The target was a tetratricopeptide repeat protein from Streptomyces decoyicus.

Target sequence: MAASSLDNGSTLSSRHQLGRFLAVAGHAEEALRELRDVISEQEQLHGPDHPRTFDTCYDHACVTGVVCHPRQSRPLLLALERDCRRVLGDEHAQTVRVRERLAAGERPWNASGDE

Starting binder sequence: MDRELEIAKKLKKFYEELKNGGNAKEILKEAVKLLKEYKKDEESPEIHKQFDAMLDIFEKKLKQ

The structures and binding effects described here came from computation, and should be read as plausible estimates rather than measurements.

## Round 1: Positions 12 and 46

The starting binder was mutated from lysine 12 to glutamate and from glutamate 46 to tyrosine. Lys12 had packed against the target's Leu18 and formed a salt bridge with its Glu34, while Glu46 had hydrogen-bonded to its Ser112. The result was a large predicted loss, and the starting binder remained the working design. The variant docked differently, with Glu12 near target Gln17 and Arg20, and Tyr46 near target Thr11 and Arg15. Repulsion between the new Glu12 and the target's Glu34 may have disfavored the original placement.

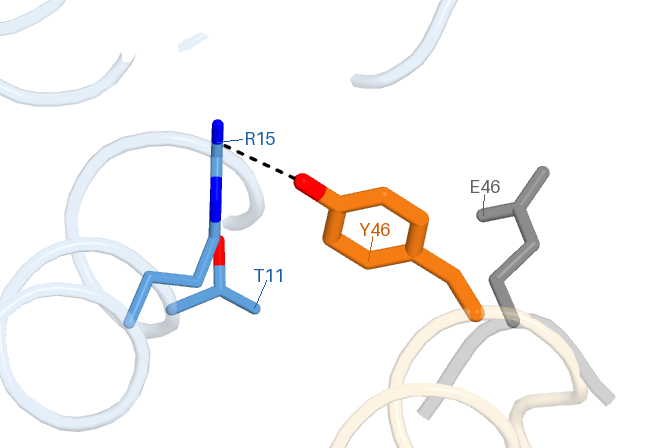
Glutamate 46 to tyrosine near target Thr11 and Arg15, with the old binder overlaid on the new pose (old side chain gray, new orange, target residues blue). Dashes in these pictures mark polar contacts in a single prediction; the text follows the consensus of the predictions, so the two can differ.

## Round 2: Positions 2, 5 and 51

This round changed aspartate 2 to glutamate, leucine 5 to proline and phenylalanine 51 to leucine. Asp2 had no persistent contact, Leu5 lay against target His27 and Glu30, and Phe51 against target Phe21. The mutations were predicted to diminish binding sharply and were discarded. No reliable binding arrangement emerged. Proline, which disrupts helical hydrogen bonding, was a likely culprit in the first helix.

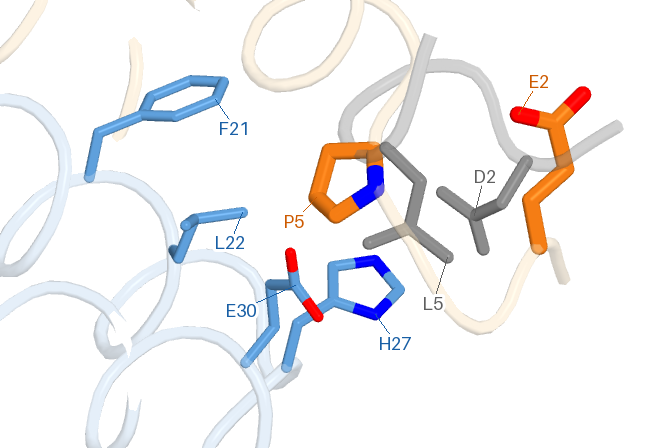
Leucine 5 to proline and aspartate 2 to glutamate, overlaid on the earlier pose beside target Phe21, Leu22, His27 and Glu30.

## Round 3: Positions 15 and 24

Next came tyrosine 15 to isoleucine and alanine 24 to lysine. Tyr15 had rested on target Thr11, Ser14 and Arg15, hydrogen-bonding to Ser14; Ala24 made no lasting contact. The predicted effect was positive, and the variant became the working design. Ile15 retained all three neighbors without the hydrogen bonds, Lys24 stayed off the interface, and the binder's Gln50 gained a hydrogen bond to target Gln17. A compact hydrophobic side chain may suit position 15, although the two mutations were not separated.

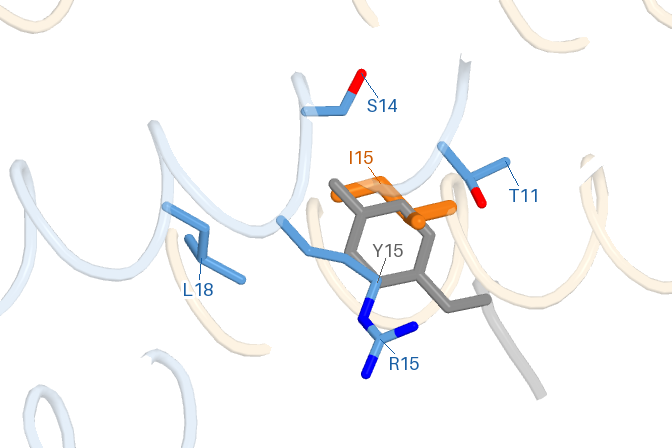
Tyrosine 15 to isoleucine among target Thr11, Ser14, Arg15 and Leu18.

## Round 4: Positions 51 and 54

Two mutations were made in the third helix, phenylalanine 51 to leucine and methionine 54 to leucine. Phe51 had touched target Phe21, and Met54 target Gln17 and Leu18. Predicted binding was essentially unchanged, so the working design stood. Both leucines met Phe21, and Leu54 also kept Gln17, while the binder's Ile7 lost its Phe21 contact. This patch apparently accepted more than one hydrophobic combination.

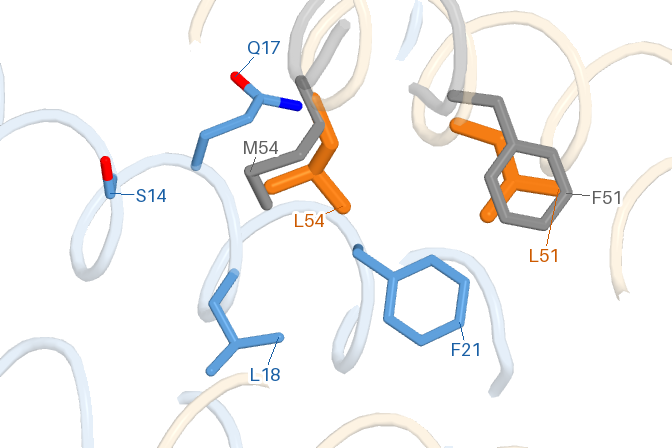
Methionine 54 and phenylalanine 51 to leucine, with target Ser14, Gln17, Leu18 and Phe21.

## Round 5: Positions 21, 47 and 54

The mutations were glycine 21 to phenylalanine, isoleucine 47 to phenylalanine and methionine 54 to histidine. Gly21 sat in a loop without steady contacts, Ile47 touched target Ala25, and Met54 touched target Gln17 and Leu18. A large predicted loss ruled the variant out. Its position on the target was uncertain, so contacts offered no explanation. Polarity at 54, bulk at 47 or the loss of a flexible glycine could each have contributed.

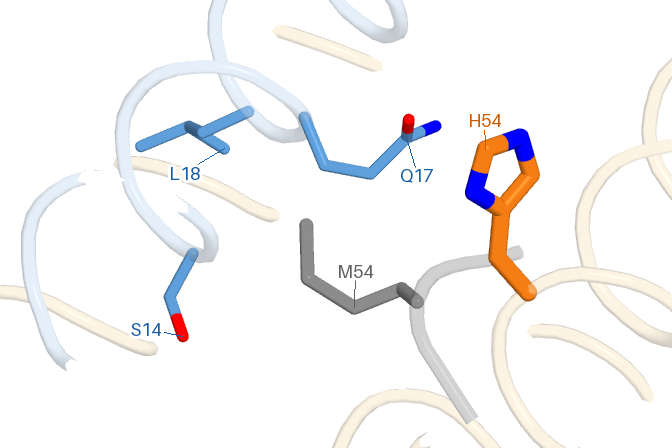
Methionine 54 to histidine, overlaid on the earlier pose near target Ser14, Gln17 and Leu18.

## Round 6: Positions 50 and 54

Glutamine 50 to methionine was paired with methionine 54 to asparagine. Gln50 had hydrogen-bonded to target Gln17 and lain across target Phe21 and Val24, with Met54 against target Gln17 and Leu18. The predicted effect was strongly negative, and neither mutation was kept. Again, no dependable complex was obtained. Methionine could not reproduce the glutamine's hydrogen bond, and asparagine probably made a poor partner for the hydrophobic patch.

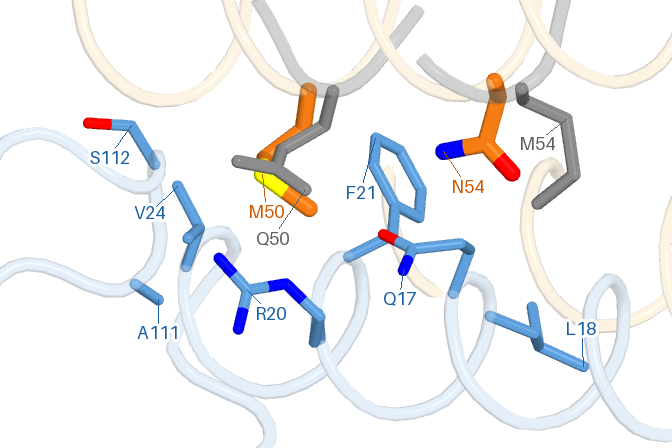
Glutamine 50 to methionine and methionine 54 to asparagine, with target Gln17, Leu18, Arg20, Phe21, Val24 and Ser112.

## Round 7: Positions 2, 5 and 21

This variant combined aspartate 2 to asparagine, leucine 5 to glutamine and glycine 21 to serine. Asp2 had hydrogen-bonded to target His27, Leu5 had packed against that same residue, and Gly21 had no stable partner. The trio was predicted to diminish binding greatly and was dropped. Gln5 now hydrogen-bonded to His27, but Asn2 disengaged and Ser21 remained free. The binder's Leu11, Lys19 and Phe58 also lost contacts, suggesting that the disturbance spread along the interface.

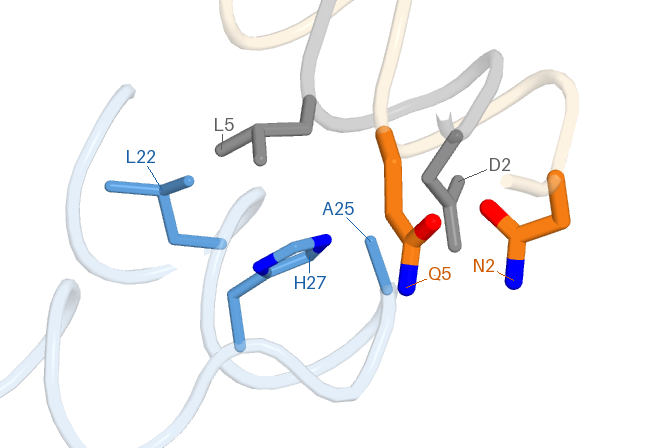
Leucine 5 to glutamine and aspartate 2 to asparagine near target Leu22, Ala25 and His27.

## Round 8: Position 15

A single mutation, isoleucine 15 to valine, altered the residue lying against target Thr11, Ser14 and Arg15. It produced a large predicted loss, and isoleucine was retained. Val15 reached only Arg15. One carbon shorter, it seemed too small to span the three target residues.

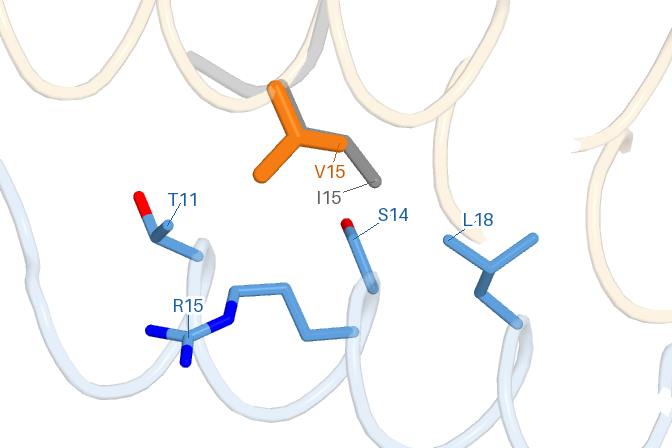
Isoleucine 15 to valine beside target Thr11, Ser14, Arg15 and Leu18.

## Round 9: Positions 50 and 57

The mutations here were glutamine 50 to leucine and isoleucine 57 to alanine. Gln50 had engaged target Gln17, Phe21 and Val24, while Ile57 covered target Ser14 and Gln17. The predicted effect was negative, and the pair was set aside. Leu50 packed against target Arg20, Phe21 and Val24 but could not hydrogen-bond to Gln17, and Ala57 only grazed Ser14. Both mutations thus withdrew from Gln17, a plausible source of the loss.

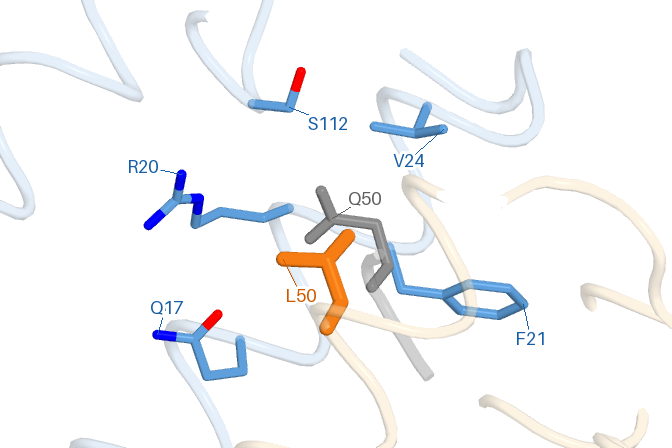
Glutamine 50 to leucine with target Gln17, Arg20, Phe21, Val24 and Ser112.

## Round 10: Positions 18, 24 and 61

This round introduced leucine 18 to tyrosine, lysine 24 to tyrosine and lysine 61 to glutamine. The binder's Leu18 had just brushed target Thr11, Lys24 had no regular contact, and Lys61 hydrogen-bonded to the backbone of target Ser10. The variant was rejected after a large predicted loss. Both tyrosines reached target Thr11, and Tyr18 and Gln61 formed new hydrogen bonds to target serines. However, the binder shifted, separating its Asp2 from target His27 and its Phe58 from target Ser14. The added bulk may have pushed it out of place.

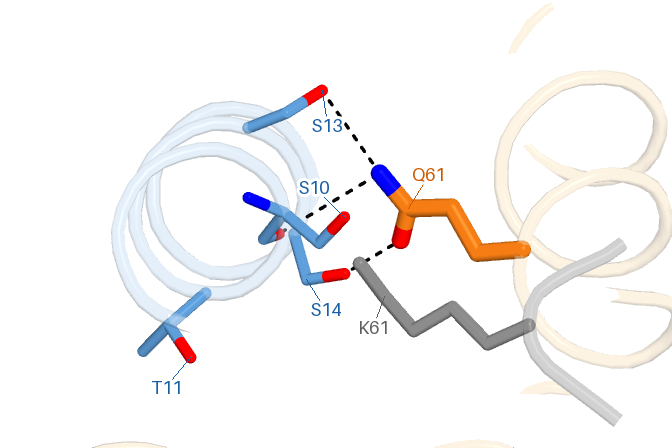
Lysine 61 to glutamine near target Ser10, Thr11, Ser13 and Ser14.

## Round 11: Position 4

Glutamate 4 to asparagine changed a residue that lay against target Phe21 and Ala25. It was predicted to boost binding and entered the working design. Asn4 kept both contacts, and the binder's Gln50 acquired a hydrogen bond to target Ser112. A shorter, neutral side chain was probably easier to accommodate beside these nonpolar residues than a charged one.

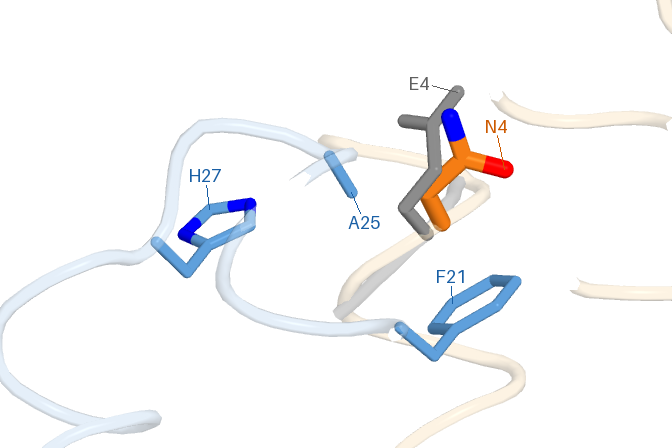
Glutamate 4 to asparagine beside target Phe21, Ala25 and His27.

## Round 12: Position 46

Glutamate 46 to methionine replaced a residue whose backbone hydrogen-bonded to target Ser112. The predicted effect was neutral, and glutamate stayed. Met46 simply rested against Ser112, and the hydrogen bonds to that serine from binder positions 46 and 50 disappeared. They therefore appeared dispensable.

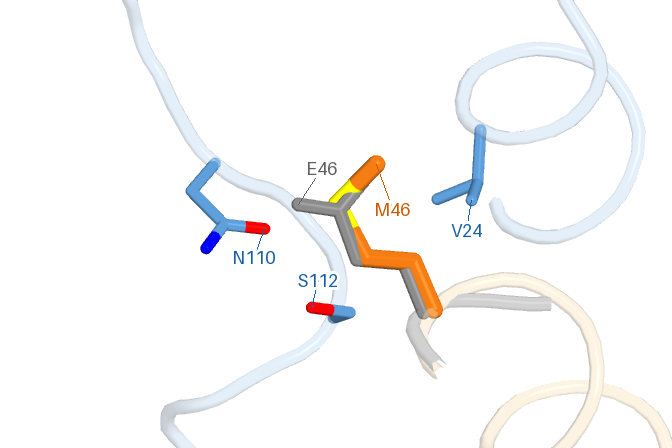
Glutamate 46 to methionine near target Val24, Asn110 and Ser112.

## Round 13: Positions 46 and 47

Glutamate 46 to leucine accompanied isoleucine 47 to tyrosine. Glu46 had contacted target Ser112, and Ile47 had nestled against target Phe21, Val24 and Ala25. Together they were predicted to diminish binding severely and were not adopted. Leu46 touched Val24 and Ser112, but Tyr47 lost Phe21, and hydrogen bonds to target Gln17, His27 and Ser112 broke. Since methionine had been tolerated at 46, the bulky ring at 47 was the likelier cause.

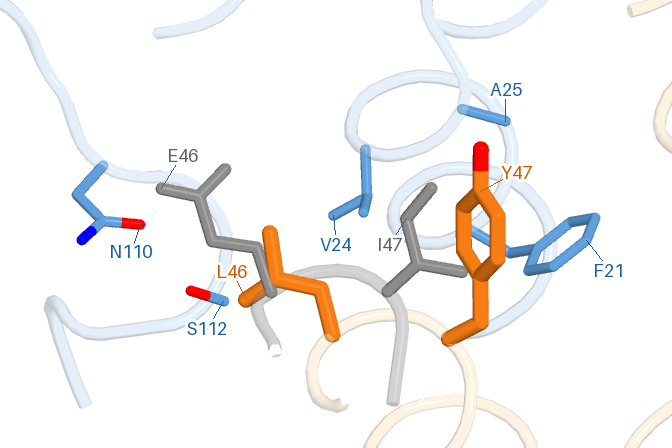
Glutamate 46 to leucine and isoleucine 47 to tyrosine, with target Phe21, Val24, Ala25, Asn110 and Ser112.

## Round 14: Position 12

Lysine 12 to tyrosine was tested alone, at the residue that packed against target Leu18 and paired with target Glu34. A predicted loss followed, and lysine was kept. Tyr12 touched both residues but could not form the salt bridge, suggesting that the charge mattered.

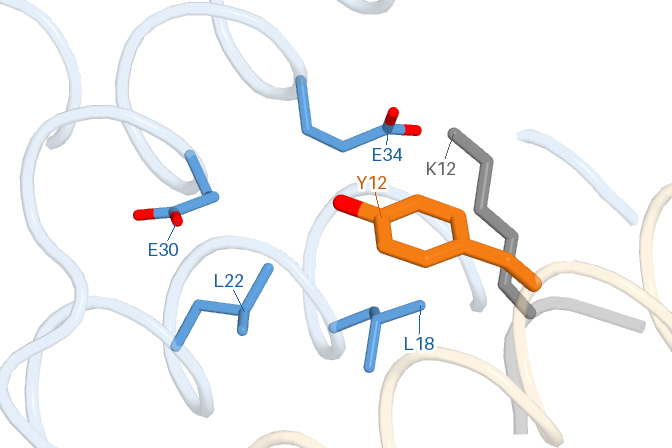
Lysine 12 to tyrosine among target Leu18, Leu22, Glu30 and Glu34.

## Round 15: Position 12

Lysine 12 to arginine altered the same partner of target Leu18 and Glu34. Predicted binding held steady, leaving the working design as it was. Arg12 preserved both the packing and the salt bridge. With the glutamate and tyrosine results, this pointed to a preference for a long, positively charged side chain.

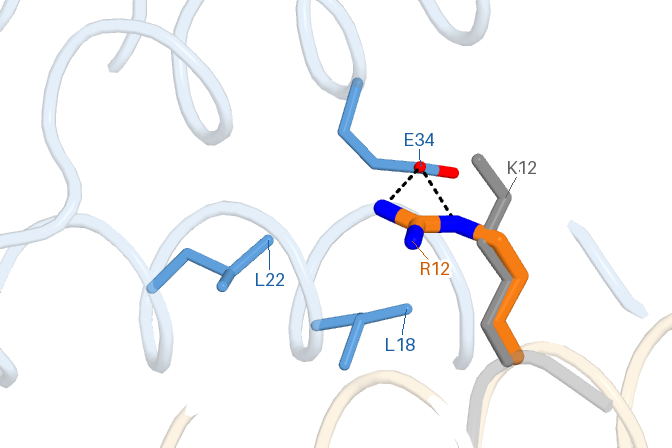
Lysine 12 to arginine with target Leu18, Leu22 and Glu34.

## Round 16: Positions 7, 19 and 54

Three mutations were combined: isoleucine 7 to phenylalanine, lysine 19 to arginine and methionine 54 to leucine. Ile7 had touched target Phe21, Lys19 had sat near the like-charged target Arg15, and Met54 had contacted target Gln17 and Leu18. The outcome was a predicted gain, and all three joined the working design. Phe7 met Phe21, and Leu54 lay against Gln17 and Phe21. Arg19, though still near Arg15, packed against target Thr11 and formed a salt bridge with target Glu41. That bridge or better coverage of Phe21 may have helped, but no mutation could be credited individually.

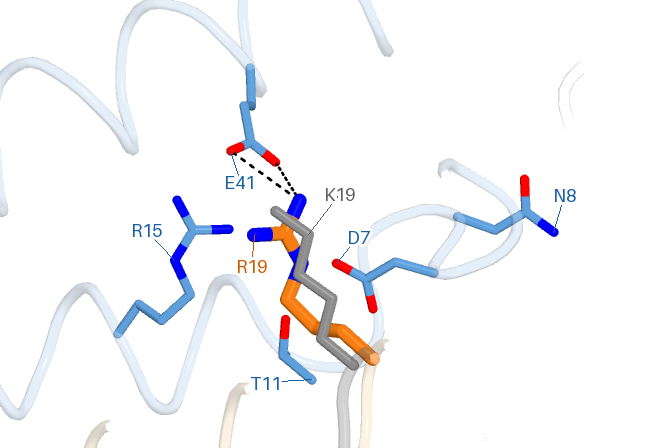
Lysine 19 to arginine near target Asp7, Asn8, Thr11, Arg15 and Glu41.

## Round 17: Positions 2, 50 and 54

This round made the mutations aspartate 2 to asparagine, glutamine 50 to alanine and leucine 54 to phenylalanine. Asp2 had engaged target His27, Gln50 target Gln17, Phe21 and Val24, and Leu54 target Gln17 and Phe21. The predicted effect was heavily negative, and none was carried forward. Asn2 maintained the His27 contacts and Phe54 additionally reached target Leu18, but Ala50 gave up the hydrogen bond to Gln17. That omission, or crowding by the new ring, may have been responsible.

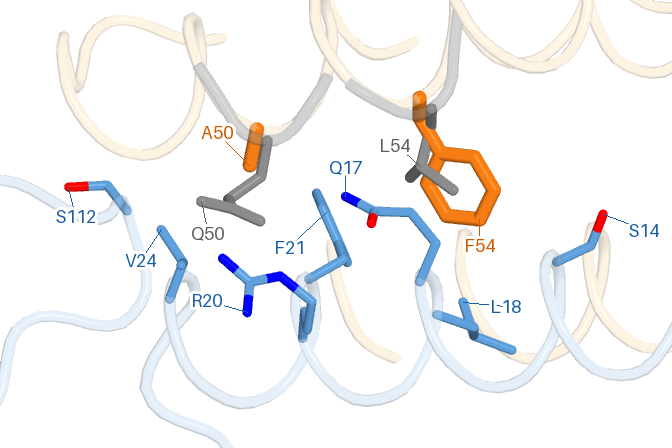
Leucine 54 to phenylalanine and glutamine 50 to alanine, with target Ser14, Gln17, Leu18, Arg20, Phe21 and Val24.

## Round 18: Positions 11 and 58

Leucine 11 to valine was combined with phenylalanine 58 to isoleucine. Leu11 had only skimmed target Leu18, and Phe58 had rested on target Ser14. The pair brought a large predicted loss and was discarded. The binder moved, placing Val11 against target Leu18, Phe21 and Leu22 and Ile58 against target Gln17, while its Asn4 left target Phe21 and Ala25. The larger original residues may have held the helices in position.

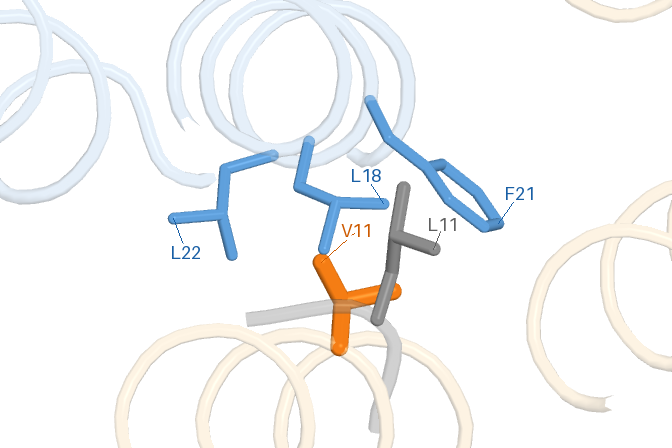
Leucine 11 to valine near target Leu18, Phe21 and Leu22, with the old binder overlaid on the new pose.

## What the predictions favored

The best design came from round 16. It carried Asn4, Phe7, Ile15, Arg19, Lys24 and Leu54, and showed a large predicted gain over the starting binder, with a confidently modelled interface.

Final binder sequence: MDRNLEFAKKLKKFIEELRNGGNKKEILKEAVKLLKEYKKDEESPEIHKQFDALLDIFEKKLKQ

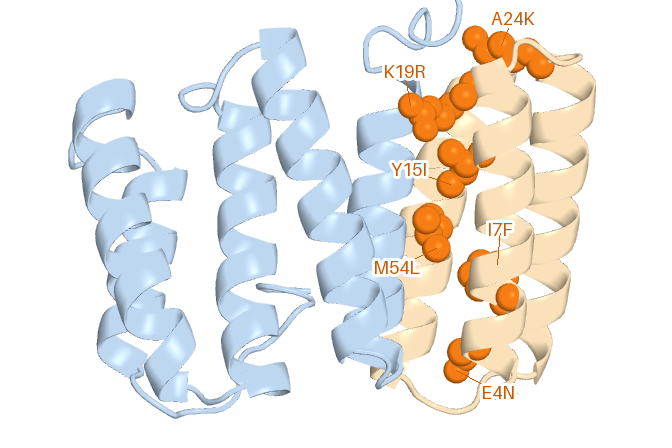
The final complex, with the target pale blue, the binder pale orange and side chains differing from the start as orange spheres.

The predictions favored a binder whose first and third helices surrounded the target's Phe21, using hydrophobic residues at positions 7, 47, 51 and 54 and neutral asparagine at 4. Binder position 15 preferred isoleucine to valine for spanning target Thr11, Ser14 and Arg15. Position 12 called for lysine or arginine opposite target Glu34, and Arg19 supplied another salt bridge, to target Glu41. The best design also kept Gln50 hydrogen-bonded to target Gln17, Asp2 and Leu5 against target His27, and Ile57 and Phe58 over target Ser14. Every variant replacing Gln50 fared worse, though always alongside other mutations.

The clearest things to avoid were shortening Ile15 and removing the positive charge at 12. On the weaker evidence of combined mutations, the predictions also disfavored proline or glutamine at 5, aromatic rings at 47, polar residues at 54, and smaller side chains at 11, 57 and 58. New contacts brought no predicted benefit when they came with a displaced binder.